# Design review: an antibody Fv on the charged helix and neighbouring loop of a TIR domain

## The surface and the starting antibody

The surface covered here had two characters. One was a helix face rich in charge, with arginine and glutamate side chains pointing outward. The other was a nearby loop, mostly uncharged, with proline, glycine and serine exposed. A short acidic turn completed the site. It belonged to a TIR domain-containing protein from Actinomycetes, and the sequence used may be only one domain of it. Every structure and outcome below was computed; none was measured in an experiment.

Target sequence: EPYNSGWKDKVRTRIRRSDGVIVLVSKNSLTSDGQQWEVQCAREEDKPIQGIWAYRDDRTTLPGVSTVAWNDANIAGFIDSL

Starting antibody, heavy-chain and light-chain variable domains: VH: QVQLQESGPGLVKPSETLSLTCTVSGGSIKSRNGIFGWIRQPPGKGLEWIGSIYSSGNTYYNPSLKSRVTISVDTSKNQFSLKMNSMTAADTAVYYCARELAGAPTTEEYYLNTDYAYWGQGTLVTVSS VL: QSALTQPPSVSGAPGQRVAISCTGSSAIIGDDNYVHWYQQLPRTAPKLLIYGNNLRLSGVPDRFSGSQSGTSASLVITGLQPEDEADYFCQSGDTKLKAIVFGTGTKVTVL

Residues are numbered sequentially along each chain, not by an antibody scheme. In the starting model, heavy-chain CDR-H3 did most of the reaching. Arg99 formed a salt bridge with target Asp46, Asp115 formed one with target Arg43, and Tyr110 hydrogen-bonded to the backbone of target Gly64. The light chain placed Tyr34 and Leu55 on target Pro63, Tyr51 on target Gln40 and Pro63, and Ser58 against target Glu44. This design was the first reference.

## The CDR-H1 edge, by target Asp46 and Pro48

Trial 1 made the mutation R32I in heavy-chain CDR-H1. Arg32 had only grazed target Pro48. The predicted consequence of R32I for complex formation was a plain gain, and it became the reference. Ile32 now packed against target Asp46. The arginine's charge had found no partner here, so a compact, uncharged side chain probably suited this edge better.

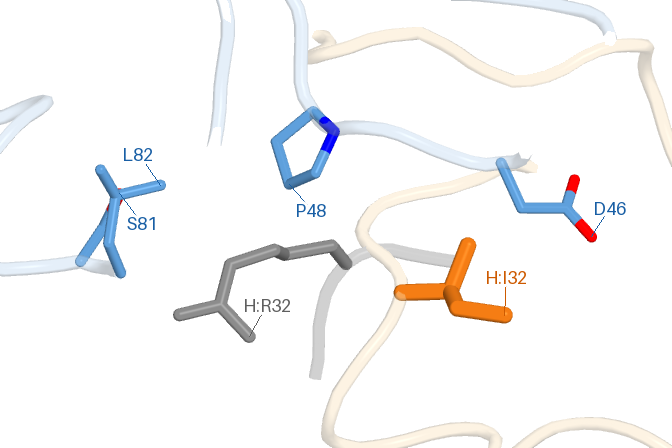
Heavy-chain R32I, old side chain gray and new one orange, beside target Asp46 and Pro48 in blue. These views use one predicted model apiece and draw its polar contacts as dashes; the text follows the consensus of the predictions, so the two can differ.

## The CDR-H3 arm, over target Arg43 and Ser66

Trial 2 made the mutation L101W in heavy-chain CDR-H3. Leu101 packed on target Arg43 and Glu44, and its backbone hydrogen-bonded to Arg43. The predicted affinity flag for L101W was down, by a large margin, and the reference stayed. The model could not place the complex reliably, so no new contacts can be read. Tryptophan's much greater bulk was the likely difficulty.

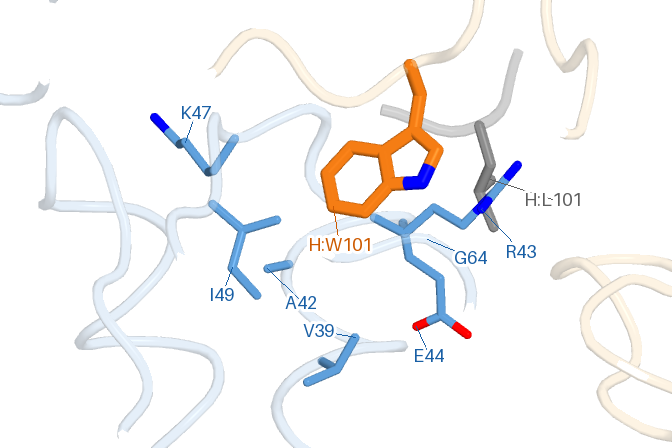
Heavy-chain L101W near target Arg43, Glu44 and Ile49.

Trial 3 combined heavy-chain G103F + P105Q + T106H with light-chain L55T. Gly103 and Pro105 made only slight contacts, with target Ile49 and Gly64 and with target Ser66 respectively. Thr106 hydrogen-bonded to Ser66 through both backbone and side chain, and light-chain Leu55 packed on target Pro63. The binder with these four mutations was predicted to fall far short of the reference, which was kept. Its docked position was uncertain. A large ring in place of Gly103 may have contributed, but the mutations cannot be separated.

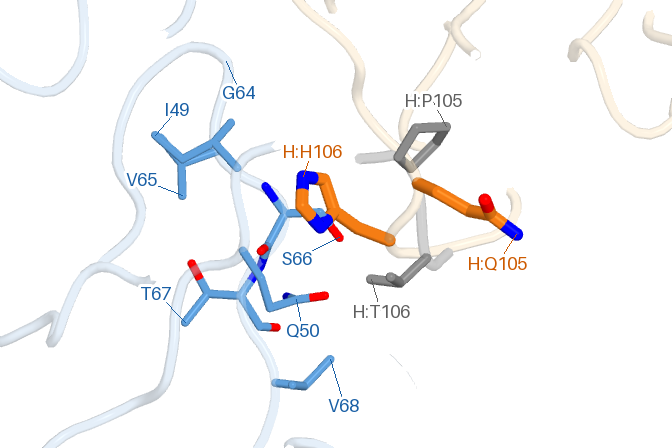
Heavy-chain P105Q and T106H, laid onto the earlier pose, near target Ser66 and Thr67.

Trial 4 paired heavy-chain L101W with light-chain D32G. Leu101 held the same contacts with target Arg43 and Glu44 as before, while Asp32, in CDR-L1, had no steady contact with the target. The predicted consequence for complex formation was a large loss, and the reference stood. Again the model gave no dependable placement. Tryptophan's size remained a plausible cause, though this pair alone could not isolate it.

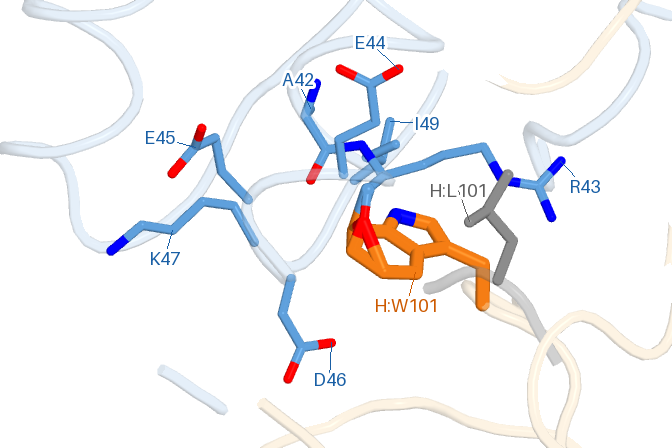
Heavy-chain L101W near target Arg43, Glu44 and Asp46.

Trial 5 made the mutation P105G in heavy-chain CDR-H3. Pro105 had only a light touch on target Ser66. The predicted affinity flag for P105G was flat, and the reference was left unchanged. Gly105 touched Ser66 just as lightly. The proline ring had probably been contributing little, so removing it cost little.

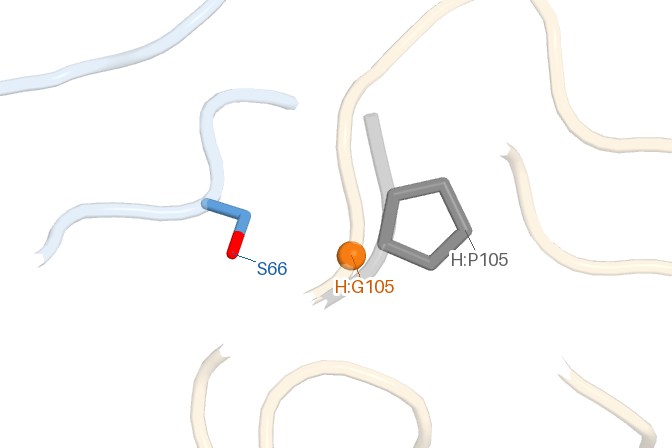
Heavy-chain P105G beside target Ser66.

## Both chains: the polar anchors and the base of CDR-H3

Trial 6 combined heavy-chain R99L + T107S with light-chain Y34M + L55I. Arg99 formed the salt bridge with target Asp46, and Thr107 lightly touched target Ser66. Tyr34 hydrogen-bonded to target Thr61 and packed on target Leu62 and Pro63, where Leu55 also packed. The binder with this set was predicted to underperform the reference heavily, and it was dropped. No trustworthy pose emerged. Leucine cannot replace arginine's charge, nor methionine tyrosine's hydroxyl, so either loss may have mattered.

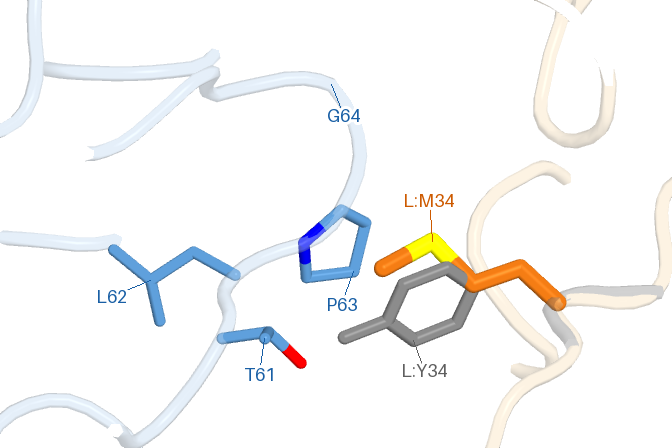
Light-chain Y34M, laid onto the earlier pose, near target Thr61, Leu62 and Pro63.

Trial 7 combined heavy-chain D115K + Y118N with light-chain Y34F + Y51Q. Asp115 formed the salt bridge with target Arg43, and Tyr118 brushed target Glu44 and Asp46. Tyr34 held target Thr61, and Tyr51 hydrogen-bonded to target Gln40 while packing on it and on Pro63. The predicted consequence for complex formation was a large loss, so the reference remained. The binding position could not be modelled with confidence. Lysine would set positive charge against Arg43, a likely contributor among four inseparable changes.

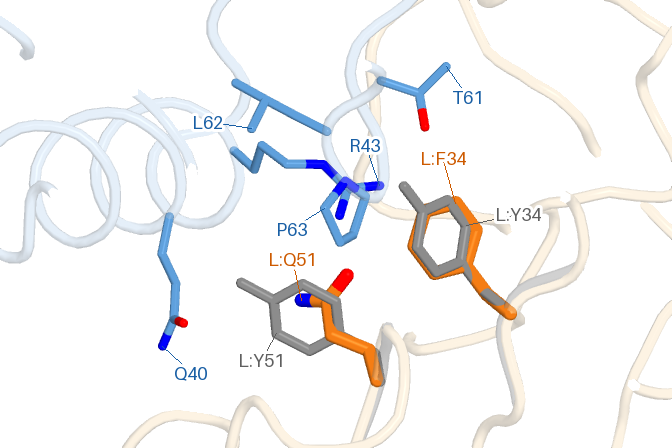
Light-chain Y34F and Y51Q, laid onto the earlier pose, near target Gln40, Thr61 and Pro63.

Trial 8 made the mutation Y118G, late in heavy-chain CDR-H3. Tyr118 made only passing contact with target Glu44 and Asp46. The predicted affinity flag for Y118G was far down, and the reference held. The complex was not placed reliably. So large a drop is not explained by such slight contacts; the tyrosine may have supported the loop itself, which glycine would leave more flexible.

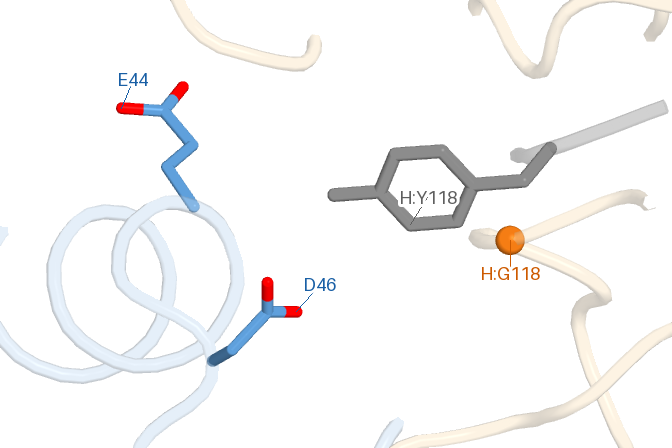
Heavy-chain Y118G near target Glu44 and Asp46.

## CDR-H3 and its neighbours, CDR-H2 and CDR-L2

Trial 9 combined heavy-chain A102G + P105G + T106E with light-chain L55I. Ala102 packed on target Arg43 and Asp46, with a backbone hydrogen bond to Arg43. Pro105 touched target Ser66 lightly, Thr106 hydrogen-bonded to it, and Leu55 packed on target Pro63. The binder with these four mutations was predicted to outbind the reference plainly, and it became the new one.

Gly102 and Glu106 kept only light contacts, while Gly105 gained a backbone hydrogen bond to Ser66 and Ile55 still packed on Pro63. Elsewhere, light-chain Tyr51 now packed on Arg43 but lost its bond to Gln40, Ser58 gained a hydrogen bond to target Arg12, and Leu101 lost its backbone bond to Arg43. With contacts both won and lost, the source of the gain stayed unclear.

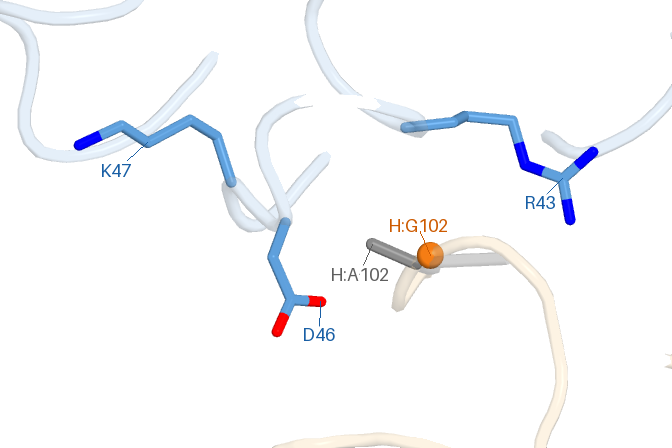
Heavy-chain A102G near target Arg43, Asp46 and Lys47.

Trial 10 made the mutation S56N in heavy-chain CDR-H2. Ser56 had no steady contact with the target. The predicted consequence for complex formation was no real difference, and the reference was not replaced. Asn56 made no steady contact either, which fits one polar residue replacing another away from the target.

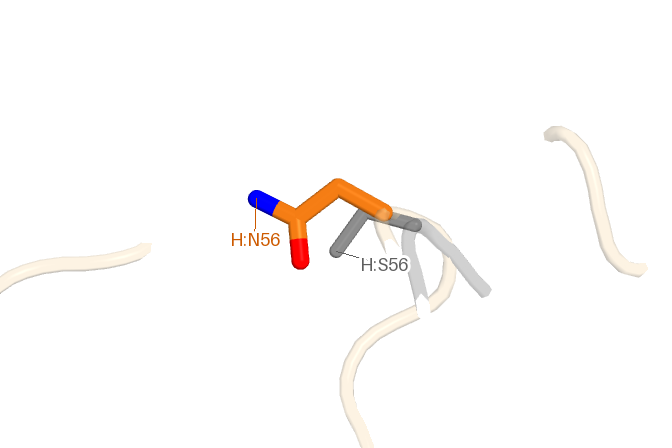
Heavy-chain S56N, with no target residue close enough to be drawn.

Trial 11 made the mutation L101W again, now on the altered CDR-H3. Leu101 packed on target Arg43 and Glu44. The predicted affinity flag was far down, and the reference stayed. Trp101 packed on Arg43 alone, and the whole pose shifted. Light-chain Tyr51 regained its hydrogen bond to target Gln40, but Ser58 lost its bond to target Arg12 and its backbone bond to Glu44. The larger side chain probably forced that shift.

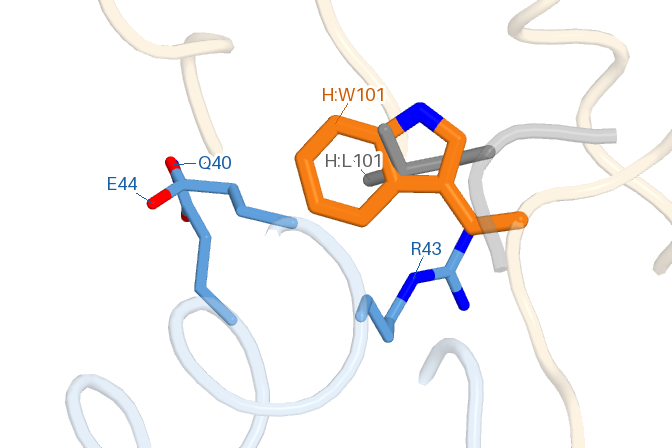
Heavy-chain L101W near target Gln40, Arg43 and Glu44.

Trial 12 combined heavy-chain G102S + G105D + Y110R + D115N. Gly102 touched target Arg43 and Asp46 lightly, and Gly105 made its backbone bond to target Ser66. Tyr110 hydrogen-bonded to the backbone of target Gly64 and packed on Gly64, Val65 and Ser66, while Asp115 held its salt bridge with Arg43. The binder with this set was predicted to trail the reference by a wide margin and was not carried forward. No firm pose was obtained. Asparagine lacks the charge to pair with Arg43, one possible cause among four.

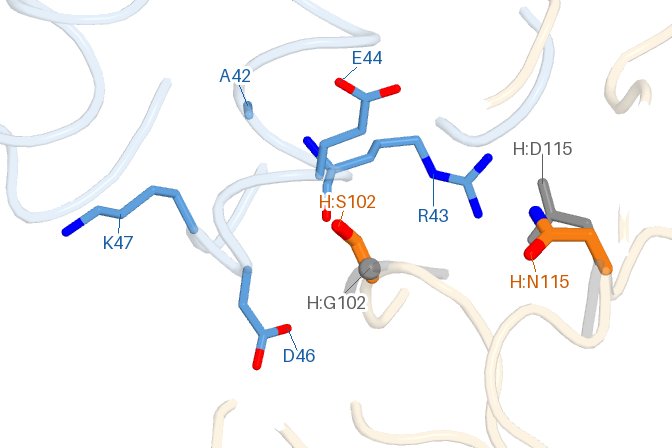
Heavy-chain G102S and D115N, laid onto the earlier pose, near target Arg43, Glu44 and Asp46.

Trial 13 paired heavy-chain G105F with light-chain L57Q. Gly105 made its backbone hydrogen bond to target Ser66, and Leu57, in CDR-L2, lightly touched target Gln40 and Glu44. The predicted consequence for complex formation was a large loss, leaving the reference in place. The modelled placement was unreliable. Phenylalanine's bulk in place of glycine was a likely problem, but L57Q could not be cleared.

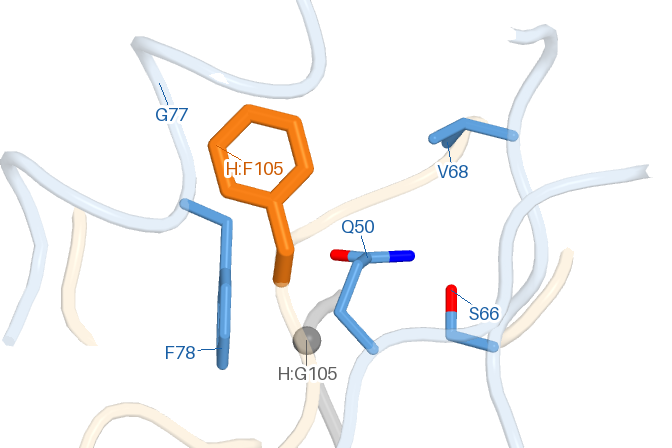
Heavy-chain G105F near target Gln50, Ser66 and Val68.

## The light-chain patch, on target Gln40, Arg43 and Glu44

Trial 14 made the mutation S58G in light-chain CDR-L2. Ser58 hydrogen-bonded to target Arg12 and Glu44 through its side chain, and to Glu44 through its backbone. The predicted affinity flag for S58G was plainly down, and the reference stayed. Gly58 kept only the backbone bond. Heavy-chain Leu101 gained a backbone bond to target Arg43, but light-chain Tyr51 no longer packed there. Losing the serine hydroxyl, and its two polar contacts, probably accounts for much of the drop.

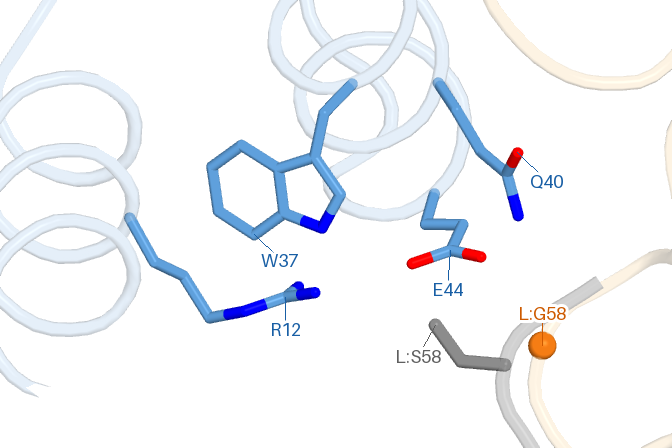
Light-chain S58G near target Arg12, Gln40 and Glu44.

Trial 15 made the mutation Y51A at a light-chain framework position. Tyr51 packed on target Gln40, Arg43 and Pro63. The binder with Y51A was predicted to underperform the reference by a large margin, and it was set aside. The complex lost its confident placement. Alanine is probably too small to cover the area the aromatic ring had covered.

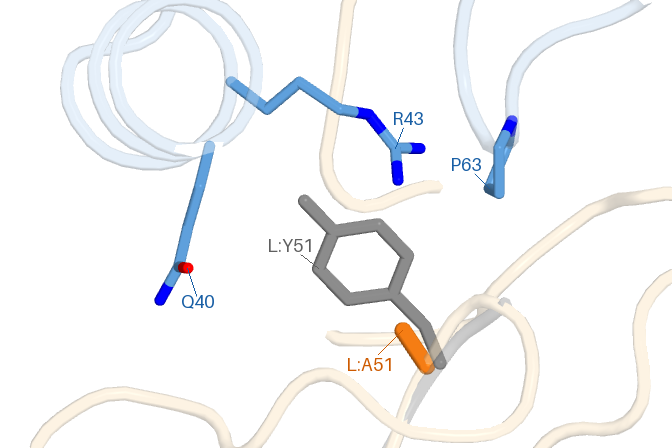
Light-chain Y51A, laid onto the earlier pose, near target Gln40, Arg43 and Pro63.

## Away from the contact surface, and back to CDR-H3

Trial 16 paired heavy-chain F36W, in CDR-H1, with light-chain I100L, in CDR-L3. Neither Phe36 nor Ile100 had steady contact with the target. The predicted consequence for complex formation was a plain gain, and the pair joined the reference. Trp36 and Leu100 made no steady target contact either, so the contacts do not explain the result. Any effect was presumably indirect, and the two mutations cannot be told apart.

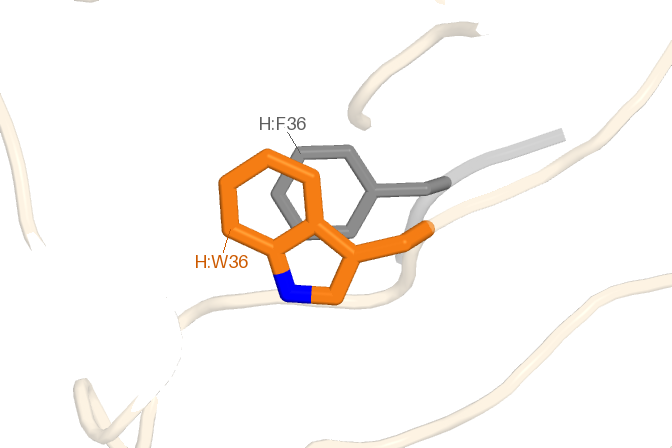
Heavy-chain F36W, with no target residue close enough to be drawn.

Trial 17 made the mutation L101W on this newer background. Leu101 packed on target Arg43 and Glu44 and had its backbone bond to Arg43. The predicted affinity flag was far down, and the reference was retained. Trp101 packed on target Arg43, Asp46, Ile49 and Gly64, but the pose shifted. Tyr110 lost its hydrogen bond and packing at Gly64, and light-chain Ile55 lost its packing on target Gln40. The bulky side chain probably won its own contacts at its neighbours' expense.

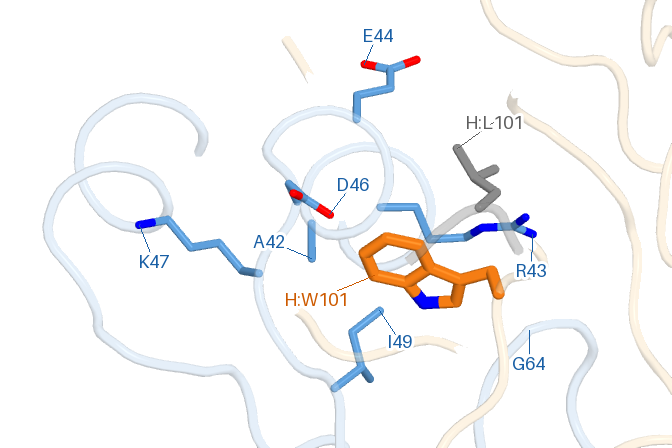
Heavy-chain L101W near target Arg43, Asp46, Ile49 and Gly64.

Trial 18 made the mutation N113R in heavy-chain CDR-H3. Asn113 had no steady contact with the target. The binder with N113R was predicted to outbind the reference plainly, and it replaced it. Arg113 just reached target Thr61, as a longer side chain might. That slight touch hardly accounts for the whole gain.

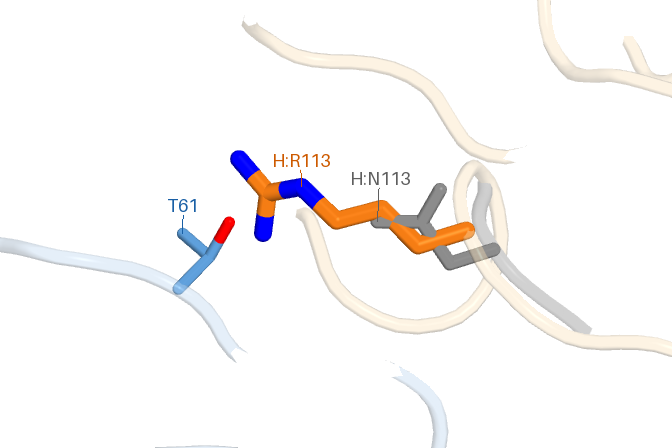
Heavy-chain N113R beside target Thr61.

## The assembled interface

The design from trial 18 was the overall best, predicted to be far better than the start. It carried heavy-chain R32I + F36W + A102G + P105G + T106E + N113R and light-chain L55I + I100L.

Final antibody, heavy-chain and light-chain variable domains: VH: QVQLQESGPGLVKPSETLSLTCTVSGGSIKSINGIWGWIRQPPGKGLEWIGSIYSSGNTYYNPSLKSRVTISVDTSKNQFSLKMNSMTAADTAVYYCARELGGAGETEEYYLRTDYAYWGQGTLVTVSS VL: QSALTQPPSVSGAPGQRVAISCTGSSAIIGDDNYVHWYQQLPRTAPKLLIYGNNIRLSGVPDRFSGSQSGTSASLVITGLQPEDEADYFCQSGDTKLKALVFGTGTKVTVL

In its confidently modelled interface, heavy-chain Glu100 and Asp115 both formed salt bridges with target Arg43, and Arg99 paired with target Asp46. Tyr110 covered the loop from target Gly64 to Ser66.

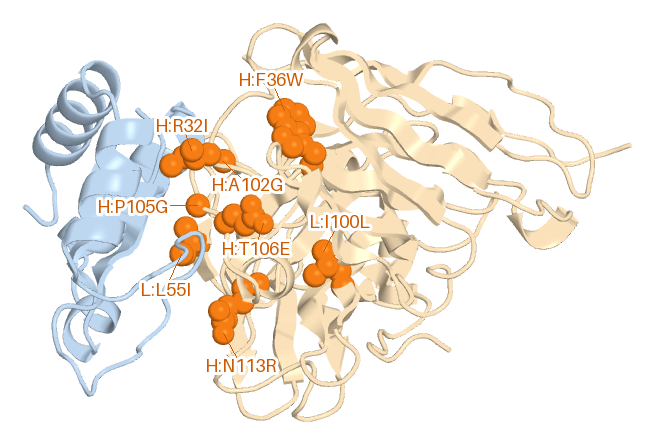
The whole final complex, target pale blue and antibody pale orange, with side chains changed from the start as orange spheres.

## What this target wants from a binder

The predictions favored charge matched to charge at the helix and its acidic turn: a negative side chain at heavy-chain 115 for target Arg43, and a positive one at 99 for target Asp46. Both positions were changed only within losing groups, so their individual weight is inferred. At heavy-chain 101 the evidence was firmer. Leucine was favored over tryptophan on every background tried, and extra contacts did not rescue the larger residue.

On the light chain, the predictions favored an aromatic residue at 51 to cover target Arg43 and Pro63, and a small hydroxyl residue at 58 for target Arg12 and Glu44. Tyrosine at 34 suited target Thr61 and Pro63 by its contacts, but was never tested alone. Heavy-chain Tyr118 also looked worth keeping, despite its slight contact.

Near target Ser66, heavy-chain 105 accepted proline or glycine equally when tested alone. Phenylalanine, glutamine and aspartate there appeared only in losing combinations, so caution is sensible. Isoleucine at heavy-chain 32 and arginine at 113 were each favored alone, whereas the gains from the trial 9 group and the F36W + I100L pair belong to the combinations. Above all, the predictions favored avoiding added bulk at 101, lost side chains at light-chain 51 and 58, and unpaired or opposed charge near target Arg43.